Minibinder variants against a Streptomyces DUF6299 domain-containing protein

The binder covered a largely nonpolar face formed by strands of a Streptomyces DUF6299 domain-containing protein, along with nearby loops and the target's N-terminal helix. All structures and binding outcomes here came from computation, and none was measured.

Target sequence: MRIKDALGAAATAAALTAATVALAPGAAGVPGNALTLDQTGAIDHDGTITLTGTYRCAVPRGSGTVFIGSNVVANGRSDGIGGSTATCDGRTHRWRNTARPHEVTYRPGPVRADAVLMQIRRDRGGIPLPRFLSVAGVRTITLVARP

Starting binder, 94 residues: RYKVKRIAKGNKDLTPADLAEAKREVREEMAAIREAGETVTLNDIMAMLAIVFSDFKPDQARKGMRAVVDSLDLTDEQKAELESGIEAYIRARQ

Here is the predicted structure of the unmutated complex.
């Protein structure tokens, strides 16, 4: 099976790495990493949503690129809101993701949203493999209309 | 003359049969992890999605990954976190 072949001997290594991350579901992740989602987001007249927050990460040089993903959820449907590259230098930075949703038409007011801080690292097999460093779990935020 | 960068993005079109197979593969691997006495983590699922959809065009891979996640017996919170991970992953490969 493709999954077992790609995970190979890494099935043992992946399980050990995954077990470390699984010890802190939704929020904490690896010590020294942090991610927040601001309680207020923006929505433009054309339905474009902007989510913001802060993050902090430190990863060794060459250990892969780190990204911030975010999502809005309504009525059992979800829309990914952009994605952006993280600077992982141990300092706190702001992130900003913008996208027009495709699944649901959103209005100003409360919405369910989340964010993830994700490392992507190529292993010897060449497939880029993702790993959550921190998760700002689903919470209610407010979308405010922009002028 | 110059195709190296497209290998990282995948170039196949995703068919309904490919999607059905992807759902089976992910569920089978989750079952195998559980049979071995382990807990399936969100990182396990993200790695499986990355592997299974590595050959497909990014926009189609995004849709396929979301369809697999929607089909799994997971909480709405877990699905939303995976979808945020999918968005980050797909944009990183573009």

Binder helix 3 lay against target I3, M118, P130 and F132, while helix 5 crossed the strands carrying target F67, S70, D114 and V116. Each variant was made from the current lead, initially the starting binder, and compared with it.

1. E87D, in helix 5, left predicted binding about the same. Glutamate had rested on target G80 and G82, whereas the shorter aspartate only grazed N71 and G80 in a shifted pose. That packing apparently mattered little, and the mutation was not kept.

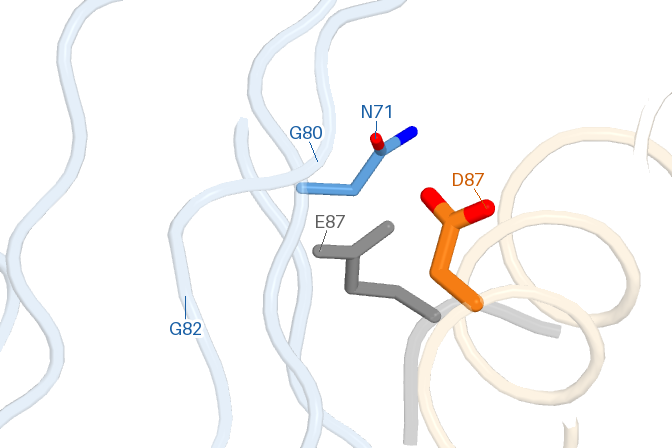
E87D near target N71, G80 and G82, with the old side chain gray, the new one orange and target residues blue. These views use one predicted model apiece and draw its polar contacts as dashes; only those that persist from model to model count as bonds in the text.

2. S84D, also in helix 5, gave a far poorer predicted binder. Serine had fitted against target S70 and V116 and hydrogen-bonded to D114 and the N71 backbone. Aspartate lost these bonds and put a negative charge beside target D114, so repulsion was a likely cause.

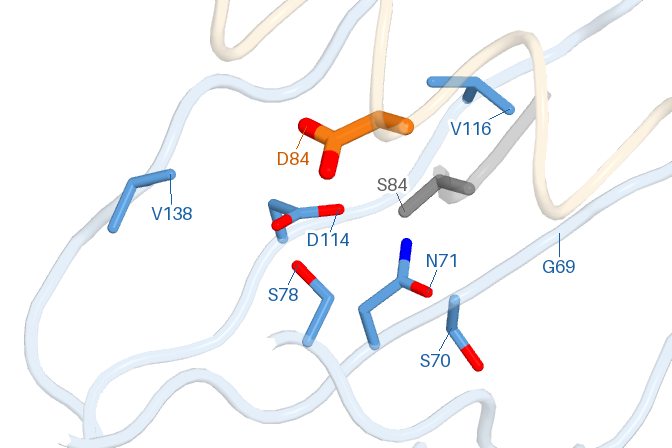
S84D with target S70, N71, D114 and V116.

3. N43I+A80L was predicted to weaken binding greatly, and no reliable pose emerged. In helix 3, N43 had hydrogen-bonded to the target F132 backbone, which an isoleucine side chain cannot do. In helix 5, A80 had skimmed target N71, V73, D114 and V138, where leucine may have been too bulky. Either mutation could have been responsible.

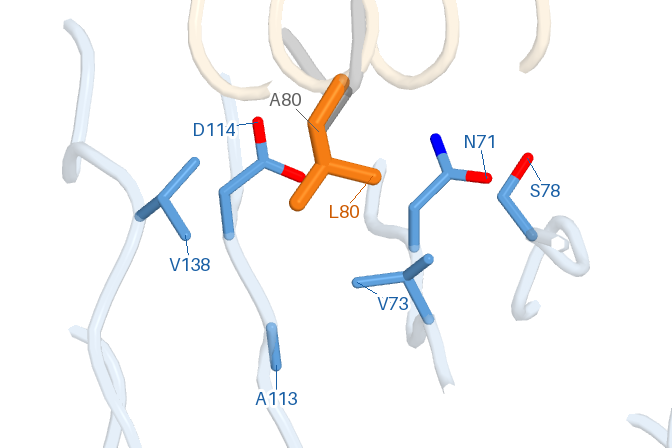
A80L among target N71, V73, D114 and V138.

4. With M46E in helix 3, the modelled interaction got much weaker. Methionine had nestled against target M118, P130 and F132, and the variant could not be placed with confidence. Burying a charge on this hydrophobic patch was probably too costly.

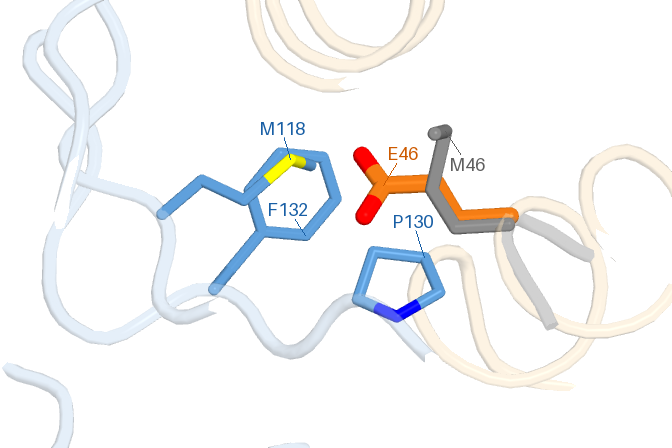
M46E laid onto the earlier pose, beside target M118, P130 and F132.

5. R91A, late in helix 5, was predicted to strengthen binding. Arginine had touched target G83; alanine kept that contact and added F67 as the pose shifted. A small nonpolar side chain may have let the helix settle against the aromatic ring. This variant became the current lead.

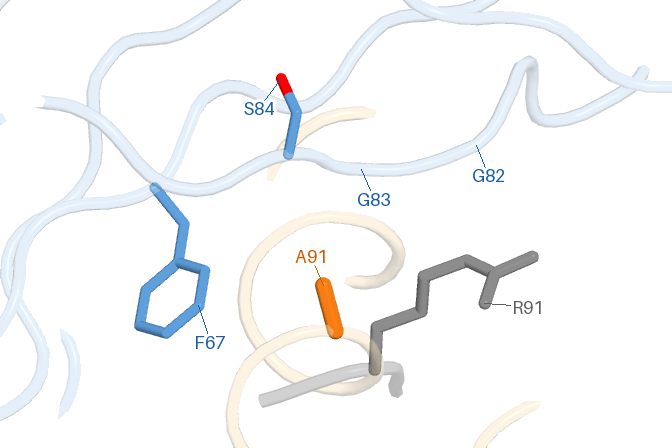
R91A beside target F67 and G83.

6. I45S+D73G made a much poorer predicted binder. Neither I45 in helix 3 nor D73 in a loop had made steady target contact, and the new serine only brushed target L23. The pose moved, and binder E83 lost a hydrogen bond to target N71. Either mutation might have disturbed the binder's own fold.

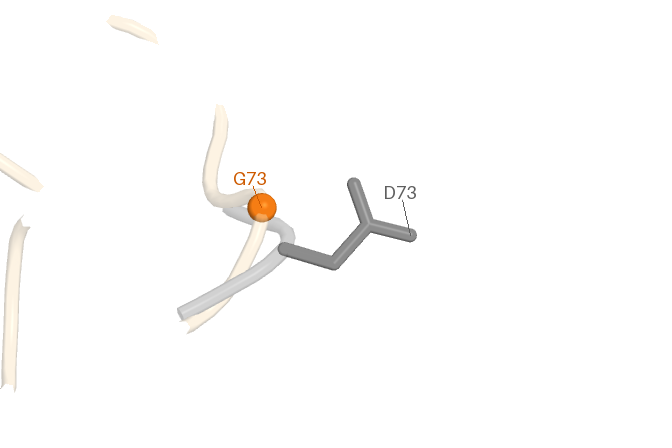
D73G with the old binder laid onto the new pose and no target residue close enough to draw.

7. D73L alone also weakened predicted binding sharply. Neither side chain held a target contact, although the bond from binder E83 to target N71 disappeared again. Direct contacts did not explain so large a loss; aspartate may have supported the loop's shape.

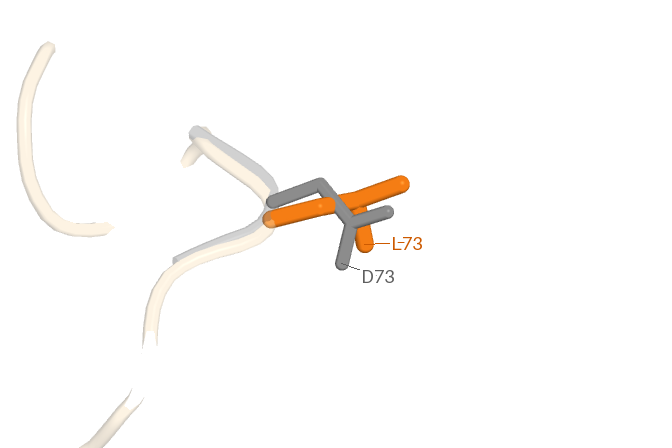
D73L with the old binder laid onto the new pose and no target residue in drawing range.

8. A47E+S84A made little difference to the modelled interaction. Position 47 in helix 3 only grazed target P130, before and after. Alanine at 84 gave up serine's hydrogen bonds but stayed against target S70 and V116, suggesting that fit mattered more than polarity there. Neither mutation was retained.

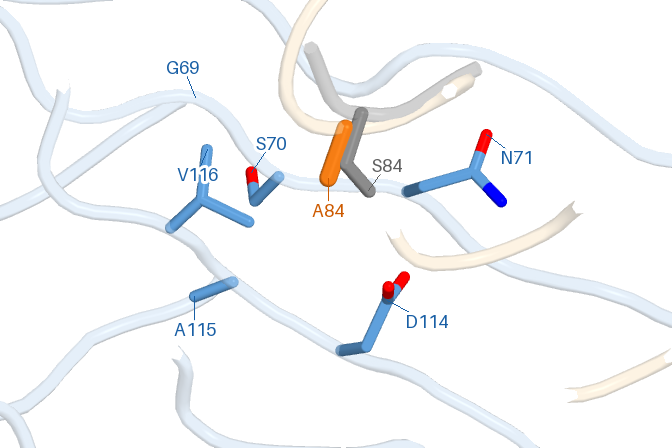
S84A with target S70, N71, D114 and V116.

9. S84A by itself left predicted binding essentially unchanged. Alanine sat against target S70, A115 and V116, and binder E81 gained a backbone hydrogen bond with target D114. These gains may have offset the loss of serine's bonds. The current lead stayed as it was.

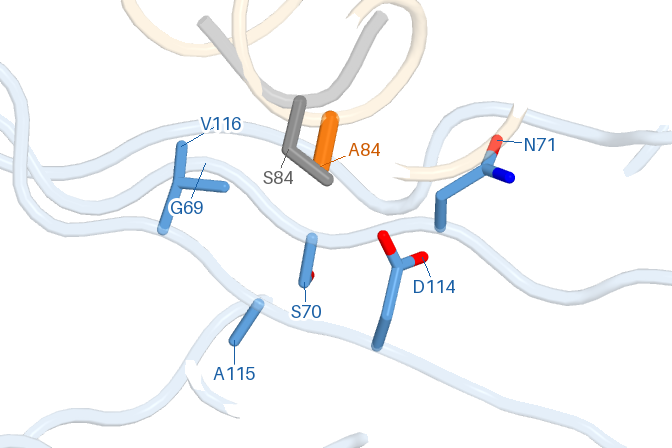
S84A beside target S70, A115 and V116.

10. A88R+A92G was predicted to weaken binding severely, leaving no dependable pose. Both helix 5 alanines had lain on target F67, with A88 also meeting target M118 and A92 meeting I120. Arginine could have crowded this nonpolar surface, while glycine removed a contacting methyl group and could have loosened the helix. Their effects were not separated.

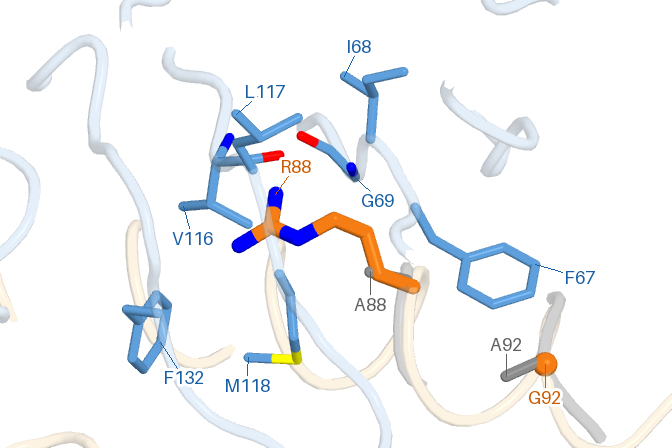
A88R+A92G laid onto the earlier pose, near target F67, V116 and M118.

11. E83H, in helix 5, produced a better predicted binder. Glutamate had hydrogen-bonded to target N71 and S78. Histidine kept the S78 bond and leaned against N71, so a ring able both to pack and to hydrogen-bond seemed to suit this polar spot. It joined R91A in the current lead.

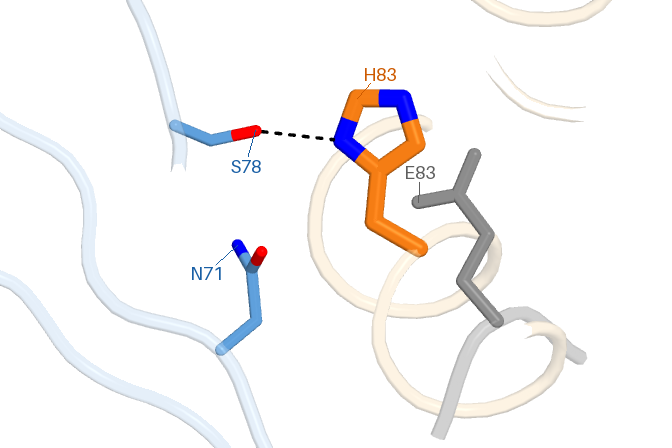
E83H with target N71 and S78.

12. The modelled interaction became far weaker with D44M+S84Y, and the pose was uncertain. D44 in helix 3 had made no lasting target contact, whereas S84 had sat close against target S70 and V116. Tyrosine was plausibly too large for that space, though D44M may have contributed.

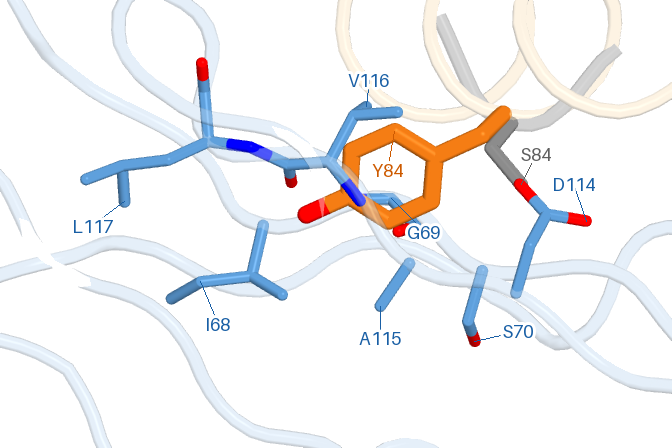
S84Y laid onto the earlier pose, near target S70, D114 and V116.

13. E29L+E87D was a far poorer predicted binder. In a different pose, position 29 in helix 2 left target I3 for target F67 and S84, and position 87 lost target G80. E87D had been tolerated in the starting binder, which cast suspicion on E29L or the combination.

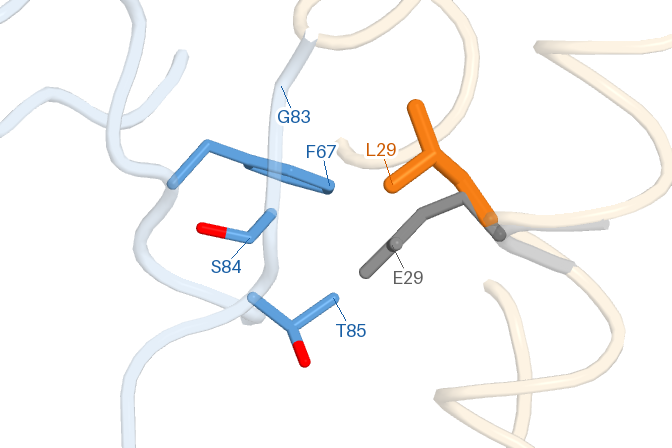
E29L near target F67 and S84, with the old binder laid onto the new pose.

14. A47K, in helix 3, had no clear effect on predicted binding. Lysine made fuller contact with target P130 than alanine had. Binder Y89 gained a hydrogen bond to the target P128 backbone but left I120, and binder R66 lost its bond to target S78. The changes seemed to cancel, and A47K was dropped.

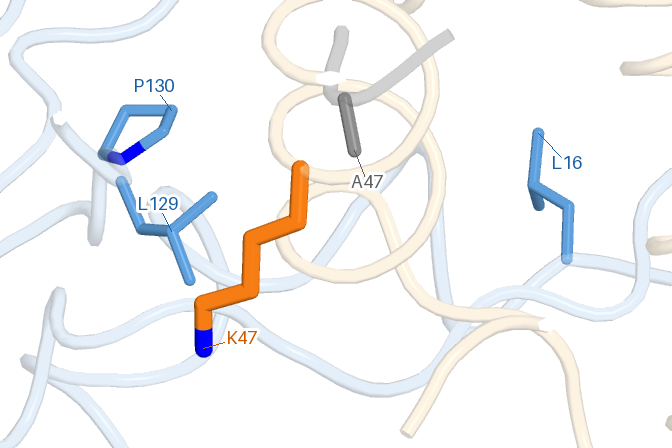
A47K near target L16, L129 and P130.

15. S84A+R93L, both in helix 5, strengthened the modelled interaction. Alanine again traded serine's hydrogen bonds for contact with target A115, and leucine lightly touched target P128 where arginine had made no steady contact. Binder L82 also reached target F132, and binder E81 gained a backbone bond with target D114. S84A had been neutral on an earlier lead, so R93L or the combination probably helped. Both were carried forward.

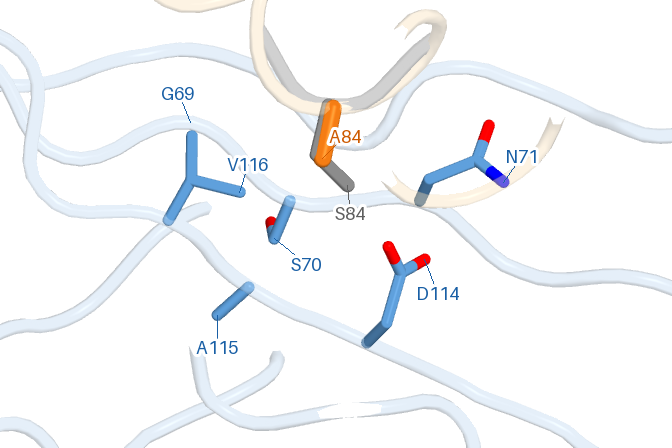
S84A among target S70, D114, A115 and V116.

16. T41N+R66L was predicted to weaken binding greatly. The loop asparagine formed a new hydrogen bond to target T20, but leucine in helix 4 lost arginine's bonds to target N71 and S78. Binder M46 also lost target M118. Removing arginine's polar contacts was a plausible cause, although neither mutation was tried alone.

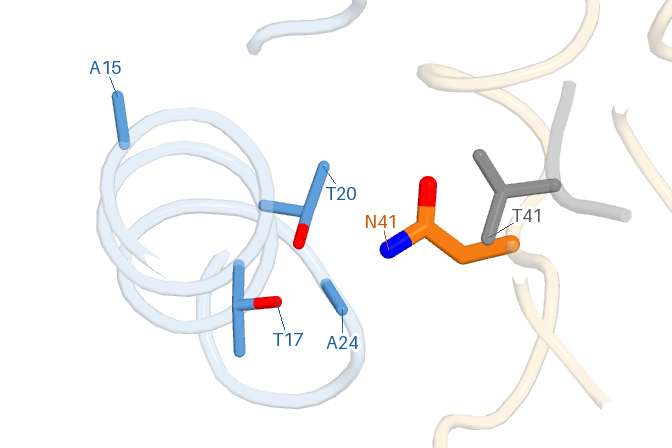
T41N near target T17, T20 and A24.

17. Predicted binding held level with S54N, a loop mutation. Both small polar side chains rested on target I127, so the exchange offered no evident new contact and was not adopted.

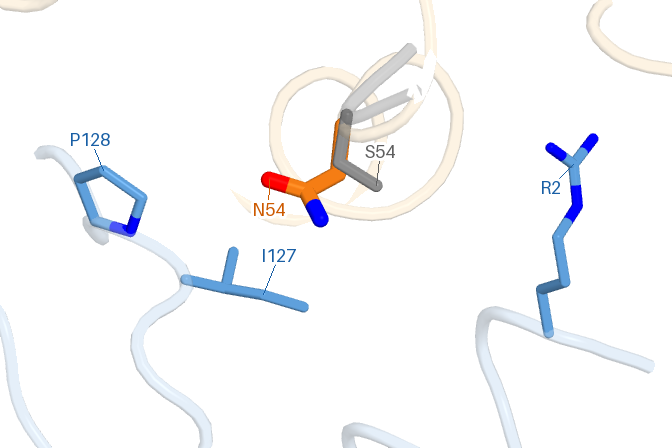
S54N beside target R2, I127 and P128.

18. D55E, in the same loop, left the modelled interaction much as it was. Neither acidic side chain engaged the target steadily, and the current lead was unchanged.

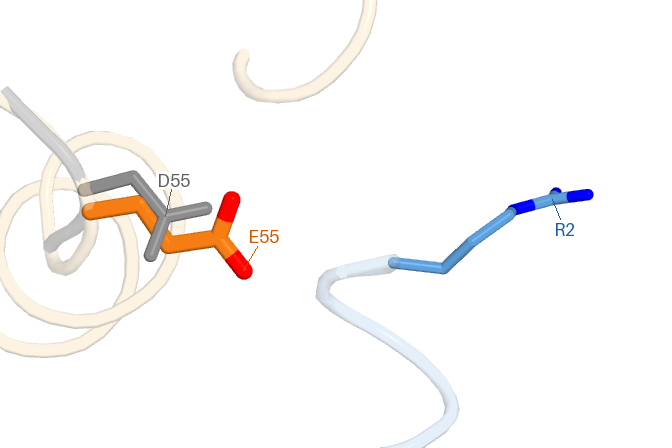
D55E near target R2.

The best design overall carried E83H+S84A+R91A+R93L. It was a far better predicted binder than the start, with a confidently modelled interface.

Final sequence: RYKVKRIAKGNKDLTPADLAEAKREVREEMAAIREAGETVTLNDIMAMLAIVFSDFKPDQARKGMRAVVDSLDLTDEQKAELHAGIEAYIAALQ

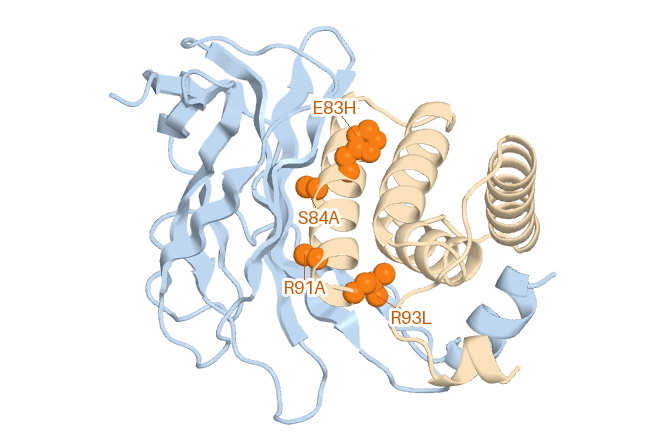
The final complex, with the target pale blue, the binder pale orange and side chains that differ from the start as orange spheres.

The predictions favored nonpolar contact at the center of the site: binder M46 on target M118, P130 and F132, binder L42 and L82 on F132, and binder Y89 on target I120, P128 and P130. Binder E29, M48, I51 and V52 covered the target's N-terminal helix. Of these positions, only 46 was varied alone. Where helix 5 lay against the strands, the predictions favored small side chains, with alanine or serine at 84 and alanines at 88, 91 and 92 around target F67. The preferred design also held hydrogen-bonding side chains at 43, facing the target F132 backbone, and at 66 and 83, facing target S78.

The predictions argued against a negative charge at binder 46 or 84 and against replacing binder D73, despite its lack of target contact. With less certainty, because the mutations came in pairs, they also disfavored bulky residues at 80, 84 and 88 and nonpolar replacements at 29, 43 and 66.